The target is a Bacillales protein with a flavodoxin-like fold, and the sequence used here may be a single domain of it. Its binding site is formed mostly by loops, and the binder is a helical miniprotein of 71 residues.

Target sequence: MKVLVIVAHPNLDASNVNRAWAEELLKHDNITVHELYKSYPNGQIDVEKEQALCESHDRIVWQFPFYWYSSPPLMKQWLDSVLTYGWAYGPGGGRLRGKELMLAVSTGSPQEKYQAGGFNHYSMSELLKPFQATSNLLGMTYLPAFVFHGAMGAEENAIQNGVKEYVSYLLK

Starting binder sequence: ESERVRRVREAFEGMSEKELQALLDAVDKYGSAEEIEDALDGDVHAVHAMGTPEDREELRRLLREAIAARQ

Co-folded model of the target and the binder:
């Protein structure tokens, strides 16, 4: 099984969680780590290259920090630009049909903030439903998201345990 | 107490001393809200109050107050 991890982090070098995830993934021969902000610092996405990357893998992972109840902007631009009519959906489309999609998302705030009655009112499962809707439209198999809550206060051992869980979950 | 200060204190609600300290350290290290949130791997709404050097210093004071209150 070949896994494509699209990392959409605006400054991965400064990150403790998303960077640790990406660094560990690079140790696996069946995982392609694709750093979107590094590849497209000007936001000029090469649609054909991205489509070819997706076609050559069995599982696609969208990895990003949770900003404004969504992804960073370049992830949204990737979705808008790459998932074209006649390739991703519509007549002649369906090129992602049967492939697996997994989200890998970090939150700054802890899990209790992401629930009914919490600061953010909704669980991450509820807030991520637009990505699930996208997966369904594309005919992909939507896998349960991997969420690392509370990155802001995470100690090194929690980060390293999260890395191990992420890799195990991603390769399952 | 201004509305902005009140909203910042509301953003601290439910944060532990350790989380507040991590935020203070990031405010000391990085120059913009975006850089702080990138380092902390997600949104931190309190840092959106950092419009001016005066606003940044006020956020630092409010963080220190919140940390002290939890000790």
């Amino acid at each position: 099984m070949k896994v494509l991890v699209i990392v959409a982090h605006p400054n991965l070098d400064a990150s403790n969680v998303n960077r640790a995830w990406a660094e560990e993934l690079l140790k696996h021969d069946n995982i392609t780590v694709h750093e979107l902000y590094k590849s497209y610092p000007n936001g000029q996405i090469d649609v054909e290259k991205e489509q070819a990357l997706c076609e050559s893998h069995d599982r696609i992972v969208w990895q990003f920090p949770f900003y404004w109840y969504s992804s960073p902007p370049l992830m949204k631009q990737w979705l808008d630009s790459v998932l074209t009519y006649g390739w991703a959906y519509g007549p002649g489309g369906g090129r992602l049909r049967g492939k697996e999609l997994m989200l890998a998302v970090s939150t700054g705030s802890p899990q209790e903030k992401y629930q009914a009655g919490g600061f953010n009112h909704y669980s991450m499962s509820e807030l991520l439903k637009p990505f699930q809707a996208t997966s369904n439209l594309l005919g992909m198999t939507y896998l349960p998201a991997f969420v690392f809550h509370g990155a802001m206060g995470a100690e090194e051992n929690a980060i390293q345990n999260g890395v191990k869980e992420y890799v195990s979950y991603l390769l399952k | 107490e201004s509305e902005r200060v009140r909203r910042v204190r509301e953003a601290f609600e439910g944060m532990s001393e350790k989380e507040l300290q991590a935020l203070l350290d990031a405010v000391d290290k990085y120059g913009s809200a975006e850089e702080i949130e990138d380092a902390l791997d997600g949104d931190v709404h309190a840092v959106h109050a950092m419009g001016t050097p005066e606003d940044r210093e006020e956020l630092r004071r409010l963080l220190r107050e919140a940390i002290a209150a939890r000790q």

The site combines a polar pocket around His9, Ser15 and Asn18, an aromatic loop from Phe66 to Tyr69, a patch around Lys113 and Phe119, and a loop carrying Met152. Every structure and outcome below reflects how a computational model sees the interface, and none comes from an experiment. Each trial is compared with the reference, the best design up to that point, beginning with the starting binder.

## Trial 1: Leu40 to Glu

Changing Leu40 to Glu, in the binder's third helix, has a negative predicted effect. Leucine rests against target Met152, whereas the variant cannot be placed reliably. A carboxylate is probably a poor partner for that nonpolar side chain.

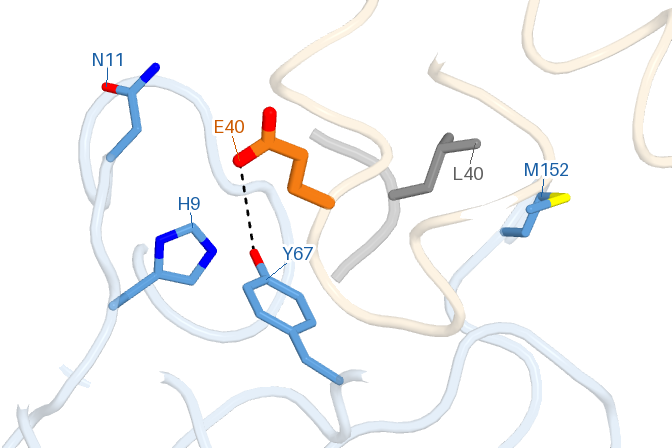
Leu40 to Glu, with the old side chain in gray, the new one in orange, and target His9, Asn11, Tyr67 and Met152 in blue. Here and below, any dashes link polar atoms that lie close in one sampled model; the text goes by what most predictions agree on, which may be fewer bonds.

## Trial 2: Asp43 to Ile

With loop residue Asp43 changed to Ile, the design is expected to be a weaker binder. Aspartate pairs backbone to backbone with target Phe66, lies against Tyr67 and hydrogen bonds to the backbone of Trp68. The variant's placement is uncertain, but an isoleucine side chain cannot supply that last bond, which may explain the loss.

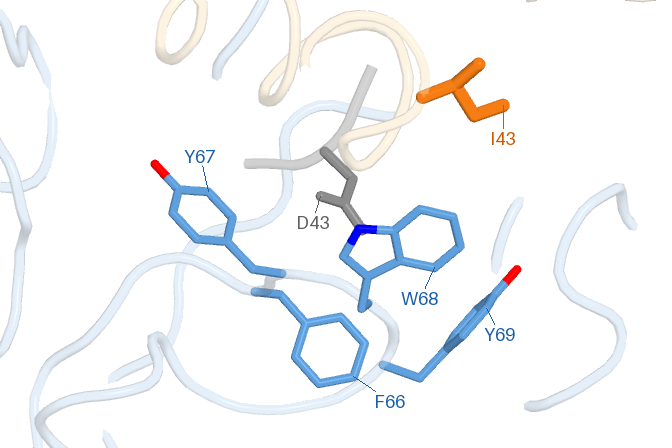
Asp43 to Ile, laid onto the reference pose beside target Phe66, Tyr67 and Trp68.

## Trial 3: Asp41 to Met, Asp43 to Phe

The predicted effect of changing Asp41 to Met and Asp43 to Phe, in the same binder loop, is negative. Asp41 hydrogen bonds to target His9, Ser15 and Asn18 and to the backbone of Asn16 and Val17. No dependable pose emerges, plausibly because hydrophobic side chains cannot replace either aspartate's polar bonds.

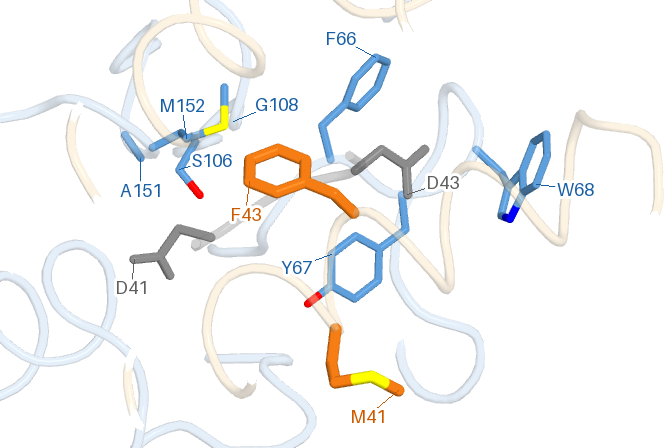
Asp41 to Met and Asp43 to Phe, laid onto the reference pose near target Phe66, Tyr67, Trp68 and Ser106.

## Trial 4: Ala11 to Glu

Ala11 to Glu, in the first helix, is expected to give a much stronger binder. Alanine only grazes target Lys113 and Phe119, while glutamate lies against Phe119 and hydrogen bonds through its backbone to Lys113. Binder Arg7 and Glu10 also reach Phe119, although Val44 loses its packing with target Met152. The gain seems to come from engaging this face of the helix, and the variant becomes the reference.

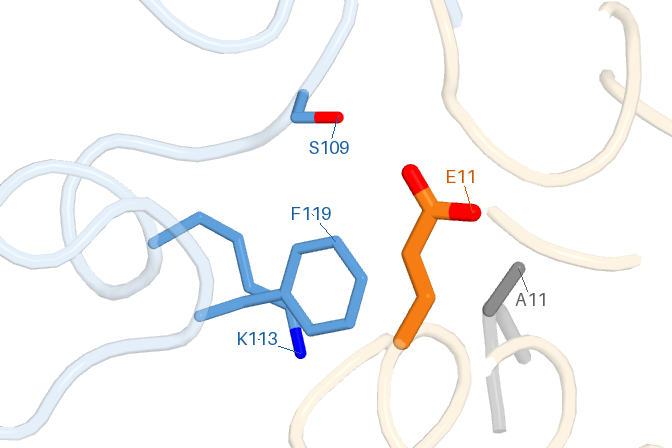
Ala11 to Glu beside target Ser109, Lys113 and Phe119.

## Trial 5: Leu40 to Arg, Val44 to Ile

Together, Leu40 to Arg and Val44 to Ile have a strongly negative predicted effect. In the reference, Leu40 meets target Met152, while loop residue Val44 only skims Ser109 and Met152. The new contacts are uncertain. Putting another charge at position 40 is a likely cause, though the isoleucine may contribute.

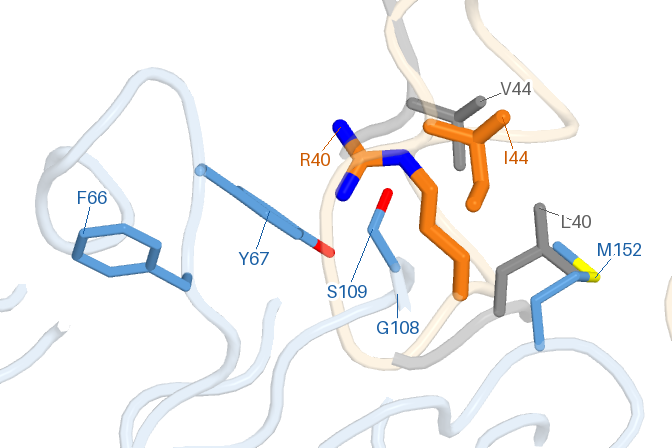
Leu40 to Arg and Val44 to Ile near target Tyr67, Ser109 and Met152.

## Trial 6: Gly42 to Met

A much weaker binder is expected when Gly42, between the loop's aspartates, changes to Met. Glycine lightly touches target Pro65 through Tyr67, Thr107 and Gly108. Methionine presses against Gly108 and Met152, and some contacts appear elsewhere, but binder Arg7 and Glu10 leave target Phe119 and Glu11 loses its bond to Lys113. The added bulk may shift the binder at the first helix's expense.

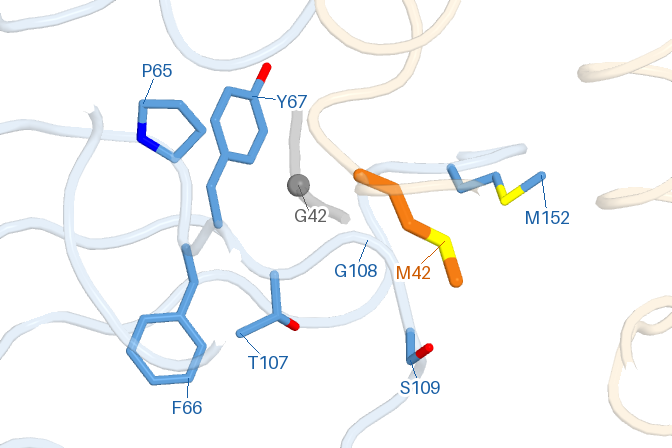
Gly42 to Met among target Pro65, Tyr67, Gly108 and Met152.

## Trial 7: Glu10 to Ile, Leu40 to Gly

This trial changes Glu10 to Ile and Leu40 to Gly, with a large negative predicted effect. The original residues contact target Phe119 and Met152, respectively, and the variant has no trustworthy pose. Glycine removes the side chain that meets Met152 and may loosen the third helix, but neither change is tested alone.

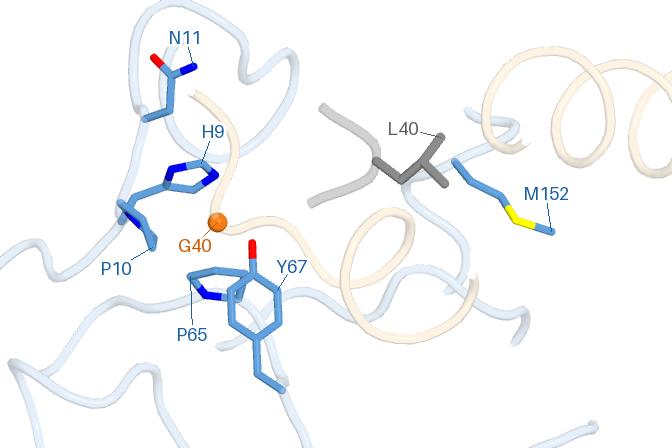
Leu40 to Gly, laid onto the reference pose near target His9, Tyr67 and Met152.

## Trial 8: Asp38 to Ile

Changing Asp38 to Ile, in the third helix, is expected to make a far weaker binder. Aspartate sits against target His9, Pro10 and Asn11, bonds to Tyr67, and makes backbone hydrogen bonds to His9 and Tyr67. The variant cannot be positioned with confidence. A branched, nonpolar side chain may fit poorly against this largely polar edge.

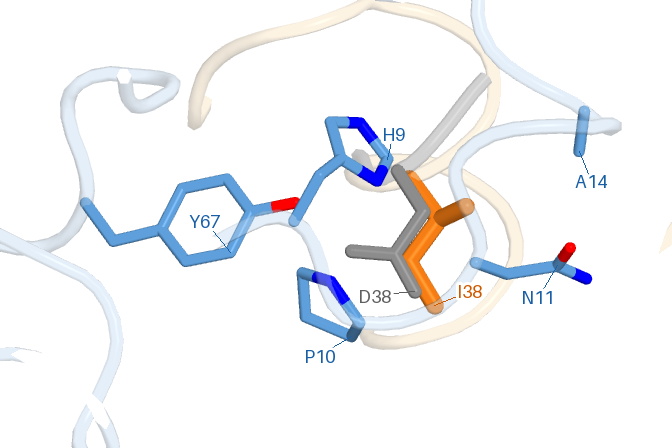
Asp38 to Ile beside target His9, Pro10, Asn11 and Tyr67.

## Trial 9: Lys18 to Arg, Asp38 to Ala

For Lys18 to Arg with Asp38 to Ala, the predicted effect is positive. In the second helix, arginine trades lysine's salt bridge with target Glu155 for hydrogen bonds to the backbone of Gly153 and Ala154, while lying against Gly153 and Glu155. Ala38 gives up aspartate's side-chain contacts but keeps the backbone bonds, and binder Glu37 settles against target Tyr67. Either change could account for the gain, and both enter the reference.

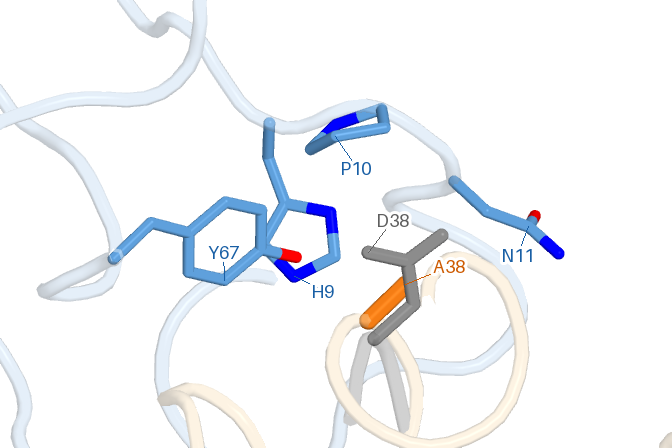
Asp38 to Ala with target His9, Pro10, Asn11 and Tyr67.

## Trial 10: Asp41 to Leu, His48 to Phe

The design carrying Asp41 to Leu and His48 to Phe is expected to be a much weaker binder. Asp41 occupies the polar pocket, and His48, in the fourth helix, leans on target Trp68. The variant's pose is unresolved. Leucine's inability to reproduce the pocket's hydrogen bonds is a plausible cause, though the phenylalanine may share responsibility.

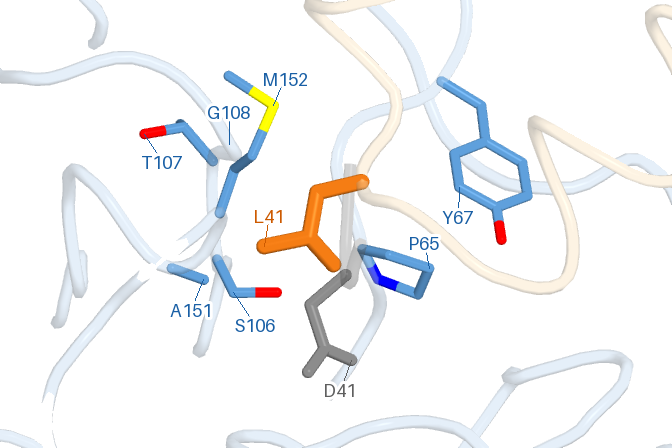
Asp41 to Leu near target Pro65, Ser106, Ala151 and Met152.

## Trial 11: Glu19 to Gln

Glu19 to Gln, in the second helix, has a positive predicted effect. Glutamate contacts target Pro110, Met152 and Gly153, whereas glutamine only brushes Pro110 and Met152. Meanwhile, binder Met15 gains packing with Pro110, as do Ala22 and Leu23 with Met152. Removing a charge may let the helix settle against this nonpolar surface. The change is carried into the reference.

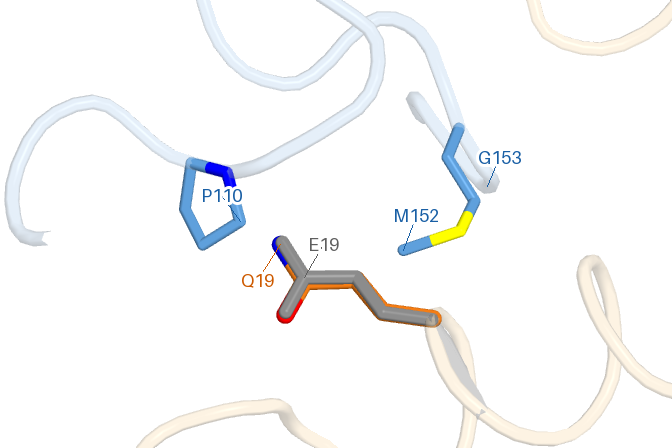
Glu19 to Gln beside target Pro110, Met152 and Gly153.

## Trial 12: Gly42 to Pro

The predicted effect of Gly42 to Pro is strongly negative. Glycine lies lightly against the target segments Pro65 to Tyr67 and Ser106 to Gly108, and the variant finds no reliable placement. Proline adds bulk and restricts the backbone, either of which could disturb the binder loop.

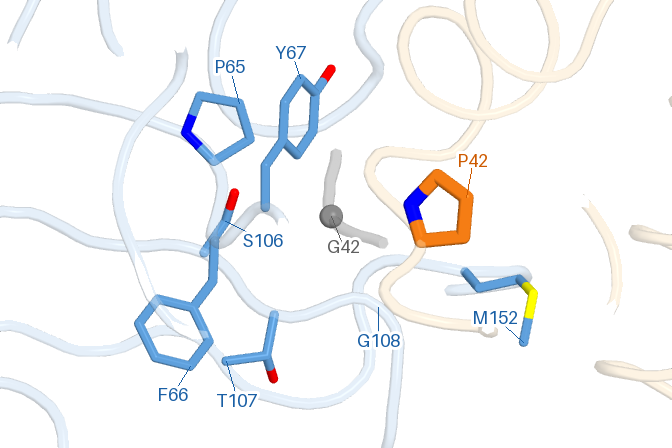
Gly42 to Pro among target Pro65, Phe66, Tyr67 and Gly108.

## Trial 13: Gly42 to Val

With Gly42 changed to Val, a far weaker binder is expected. The contacts that replace glycine's light touch on those same segments are uncertain. Methionine, proline and valine all fare badly here, suggesting that the position lacks room for a side chain or needs glycine's backbone freedom.

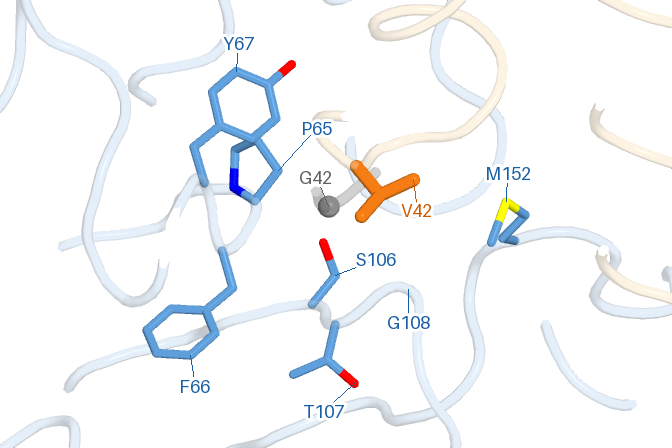
Gly42 to Val among target Pro65, Tyr67, Ser106 and Gly108.

## Trial 14: Arg7 to Lys, Asp41 to Leu

Combining Arg7 to Lys with Asp41 to Leu has a large negative predicted effect. The reference sets Arg7 against target Phe119 and Asp41 in the polar pocket, while the variant has no convincing pose. Lysine preserves the charge, and Leu41 also appears in trial 10, so suspicion falls on the lost aspartate without proving it responsible.

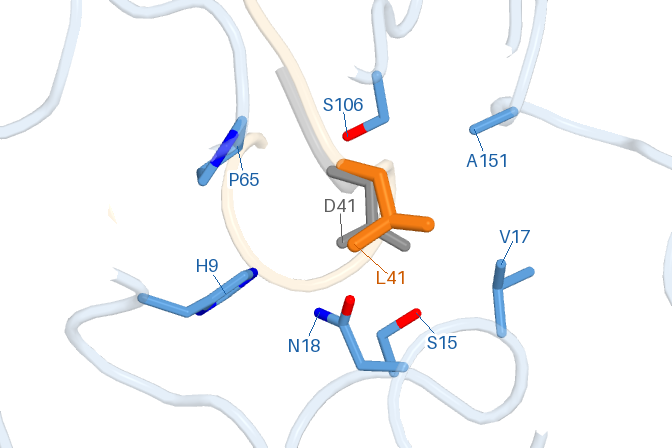
Asp41 to Leu with target His9, Ser15, Val17 and Asn18.

## Trial 15: Glu11 to Leu, His48 to Arg

Changing Glu11 to Leu and His48 to Arg is expected to yield a weaker binder. Leu11 keeps the backbone bond to target Lys113 and the contact with Phe119, and adds packing against Lys113. Arg48 rests on target Trp68, as histidine does. These contacts do not explain the decline.

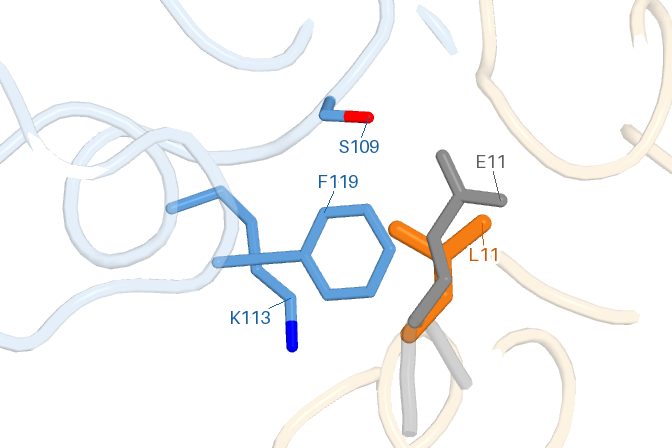
Glu11 to Leu beside target Ser109, Lys113 and Phe119.

## Trial 16: Glu11 to Val, Arg18 to Leu

When Glu11 changes to Val and Arg18 to Leu, the predicted effect is strongly negative. Glu11 engages target Lys113 and Phe119, and Arg18 bonds to the backbone of Gly153 and Ala154. The variant's contacts cannot be assigned reliably. Valine is less suited to a helix and leucine's side chain donates no hydrogen bonds, so both may contribute.

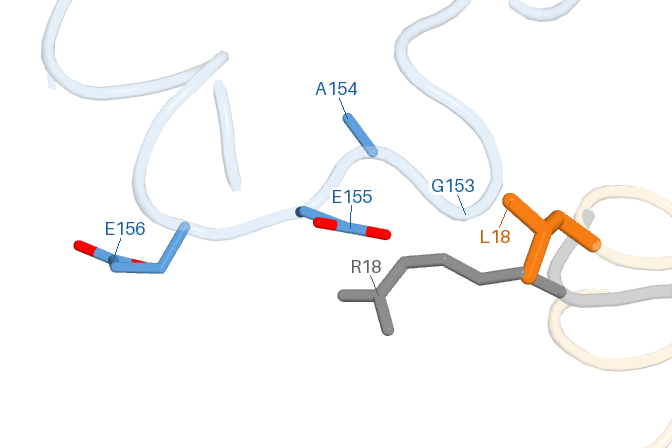
Arg18 to Leu near target Gly153, Ala154 and Glu155.

## Trial 17: Leu40 to Gln

A weaker binder is expected from Leu40 to Gln. Glutamine gives up the packing with target Met152 and takes over the backbone bonds to His9 and Tyr67 from binder Ala38, while binder Met15 loses contact with target Lys113. The third helix appears to shift, suggesting that even an uncharged polar residue substitutes poorly for leucine.

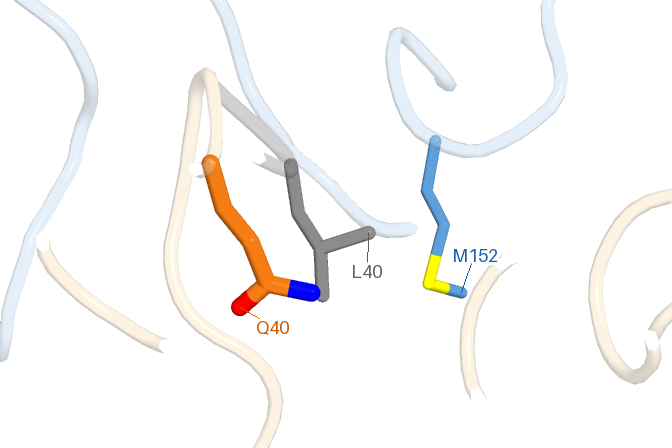
Leu40 to Gln beside target Met152.

## Trial 18: Ala22 to Tyr

The predicted effect of Ala22 to Tyr, in the second helix, is roughly neutral. Tyrosine keeps alanine's contact with target Met152 and reaches Gly153, while binder Arg18 loses its packing there. Binder Asp41 and His48 add hydrogen bonds to the target's Asn18 backbone and Trp68, respectively. The ring seems tolerated without net benefit, and the reference keeps alanine.

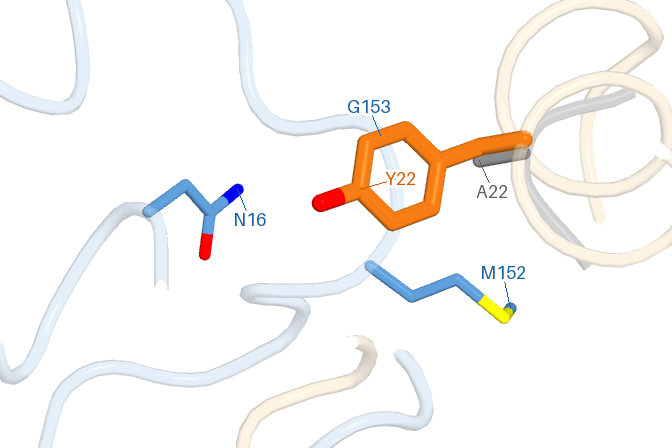
Ala22 to Tyr near target Asn16, Met152 and Gly153.

## The resulting design

The best design comes from trial 11 and carries Ala11 to Glu, Lys18 to Arg, Glu19 to Gln and Asp38 to Ala. It is expected to be a much stronger binder than the start, and its interface is modelled with confidence.

Final binder sequence: ESERVRRVREEFEGMSERQLQALLDAVDKYGSAEEIEAALDGDVHAVHAMGTPEDREELRRLLREAIAARQ

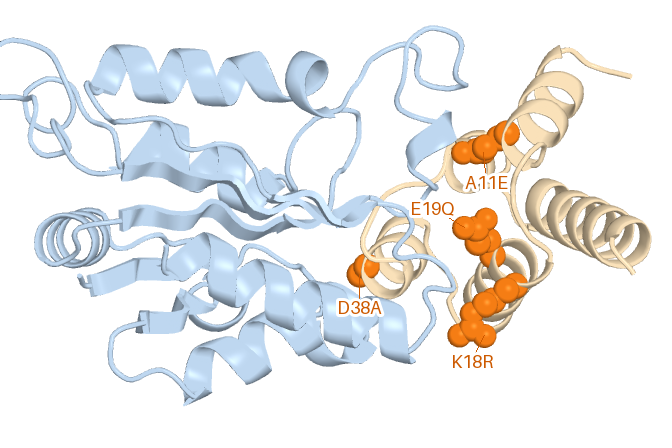
The whole final complex, with the target in pale blue, the binder in pale orange and the changed side chains as orange spheres.

## What this target wants

The predictions favor a binder loop with Asp41 in the polar pocket, glycine at 42, and Asp43 bonding to the backbone of the target's aromatic loop. Around target Met152 they favor nonpolar packing from binder Met15, Ala22, Leu23 and Leu40, with neutral glutamine over glutamate at 19. Glutamate is preferred at 11, where it joins binder Arg7, Glu10 and His45 against target Phe119, while His48 covers target Trp68. Arginine at 18 and a small alanine at 38 are favored as a pair.

The predictions argue against added bulk at 42, charged or polar replacements for Leu40, and isoleucine at 38 or 43. Hydrophobic replacements at 11, 18 and 41 also look unfavorable, although each is seen only alongside another change.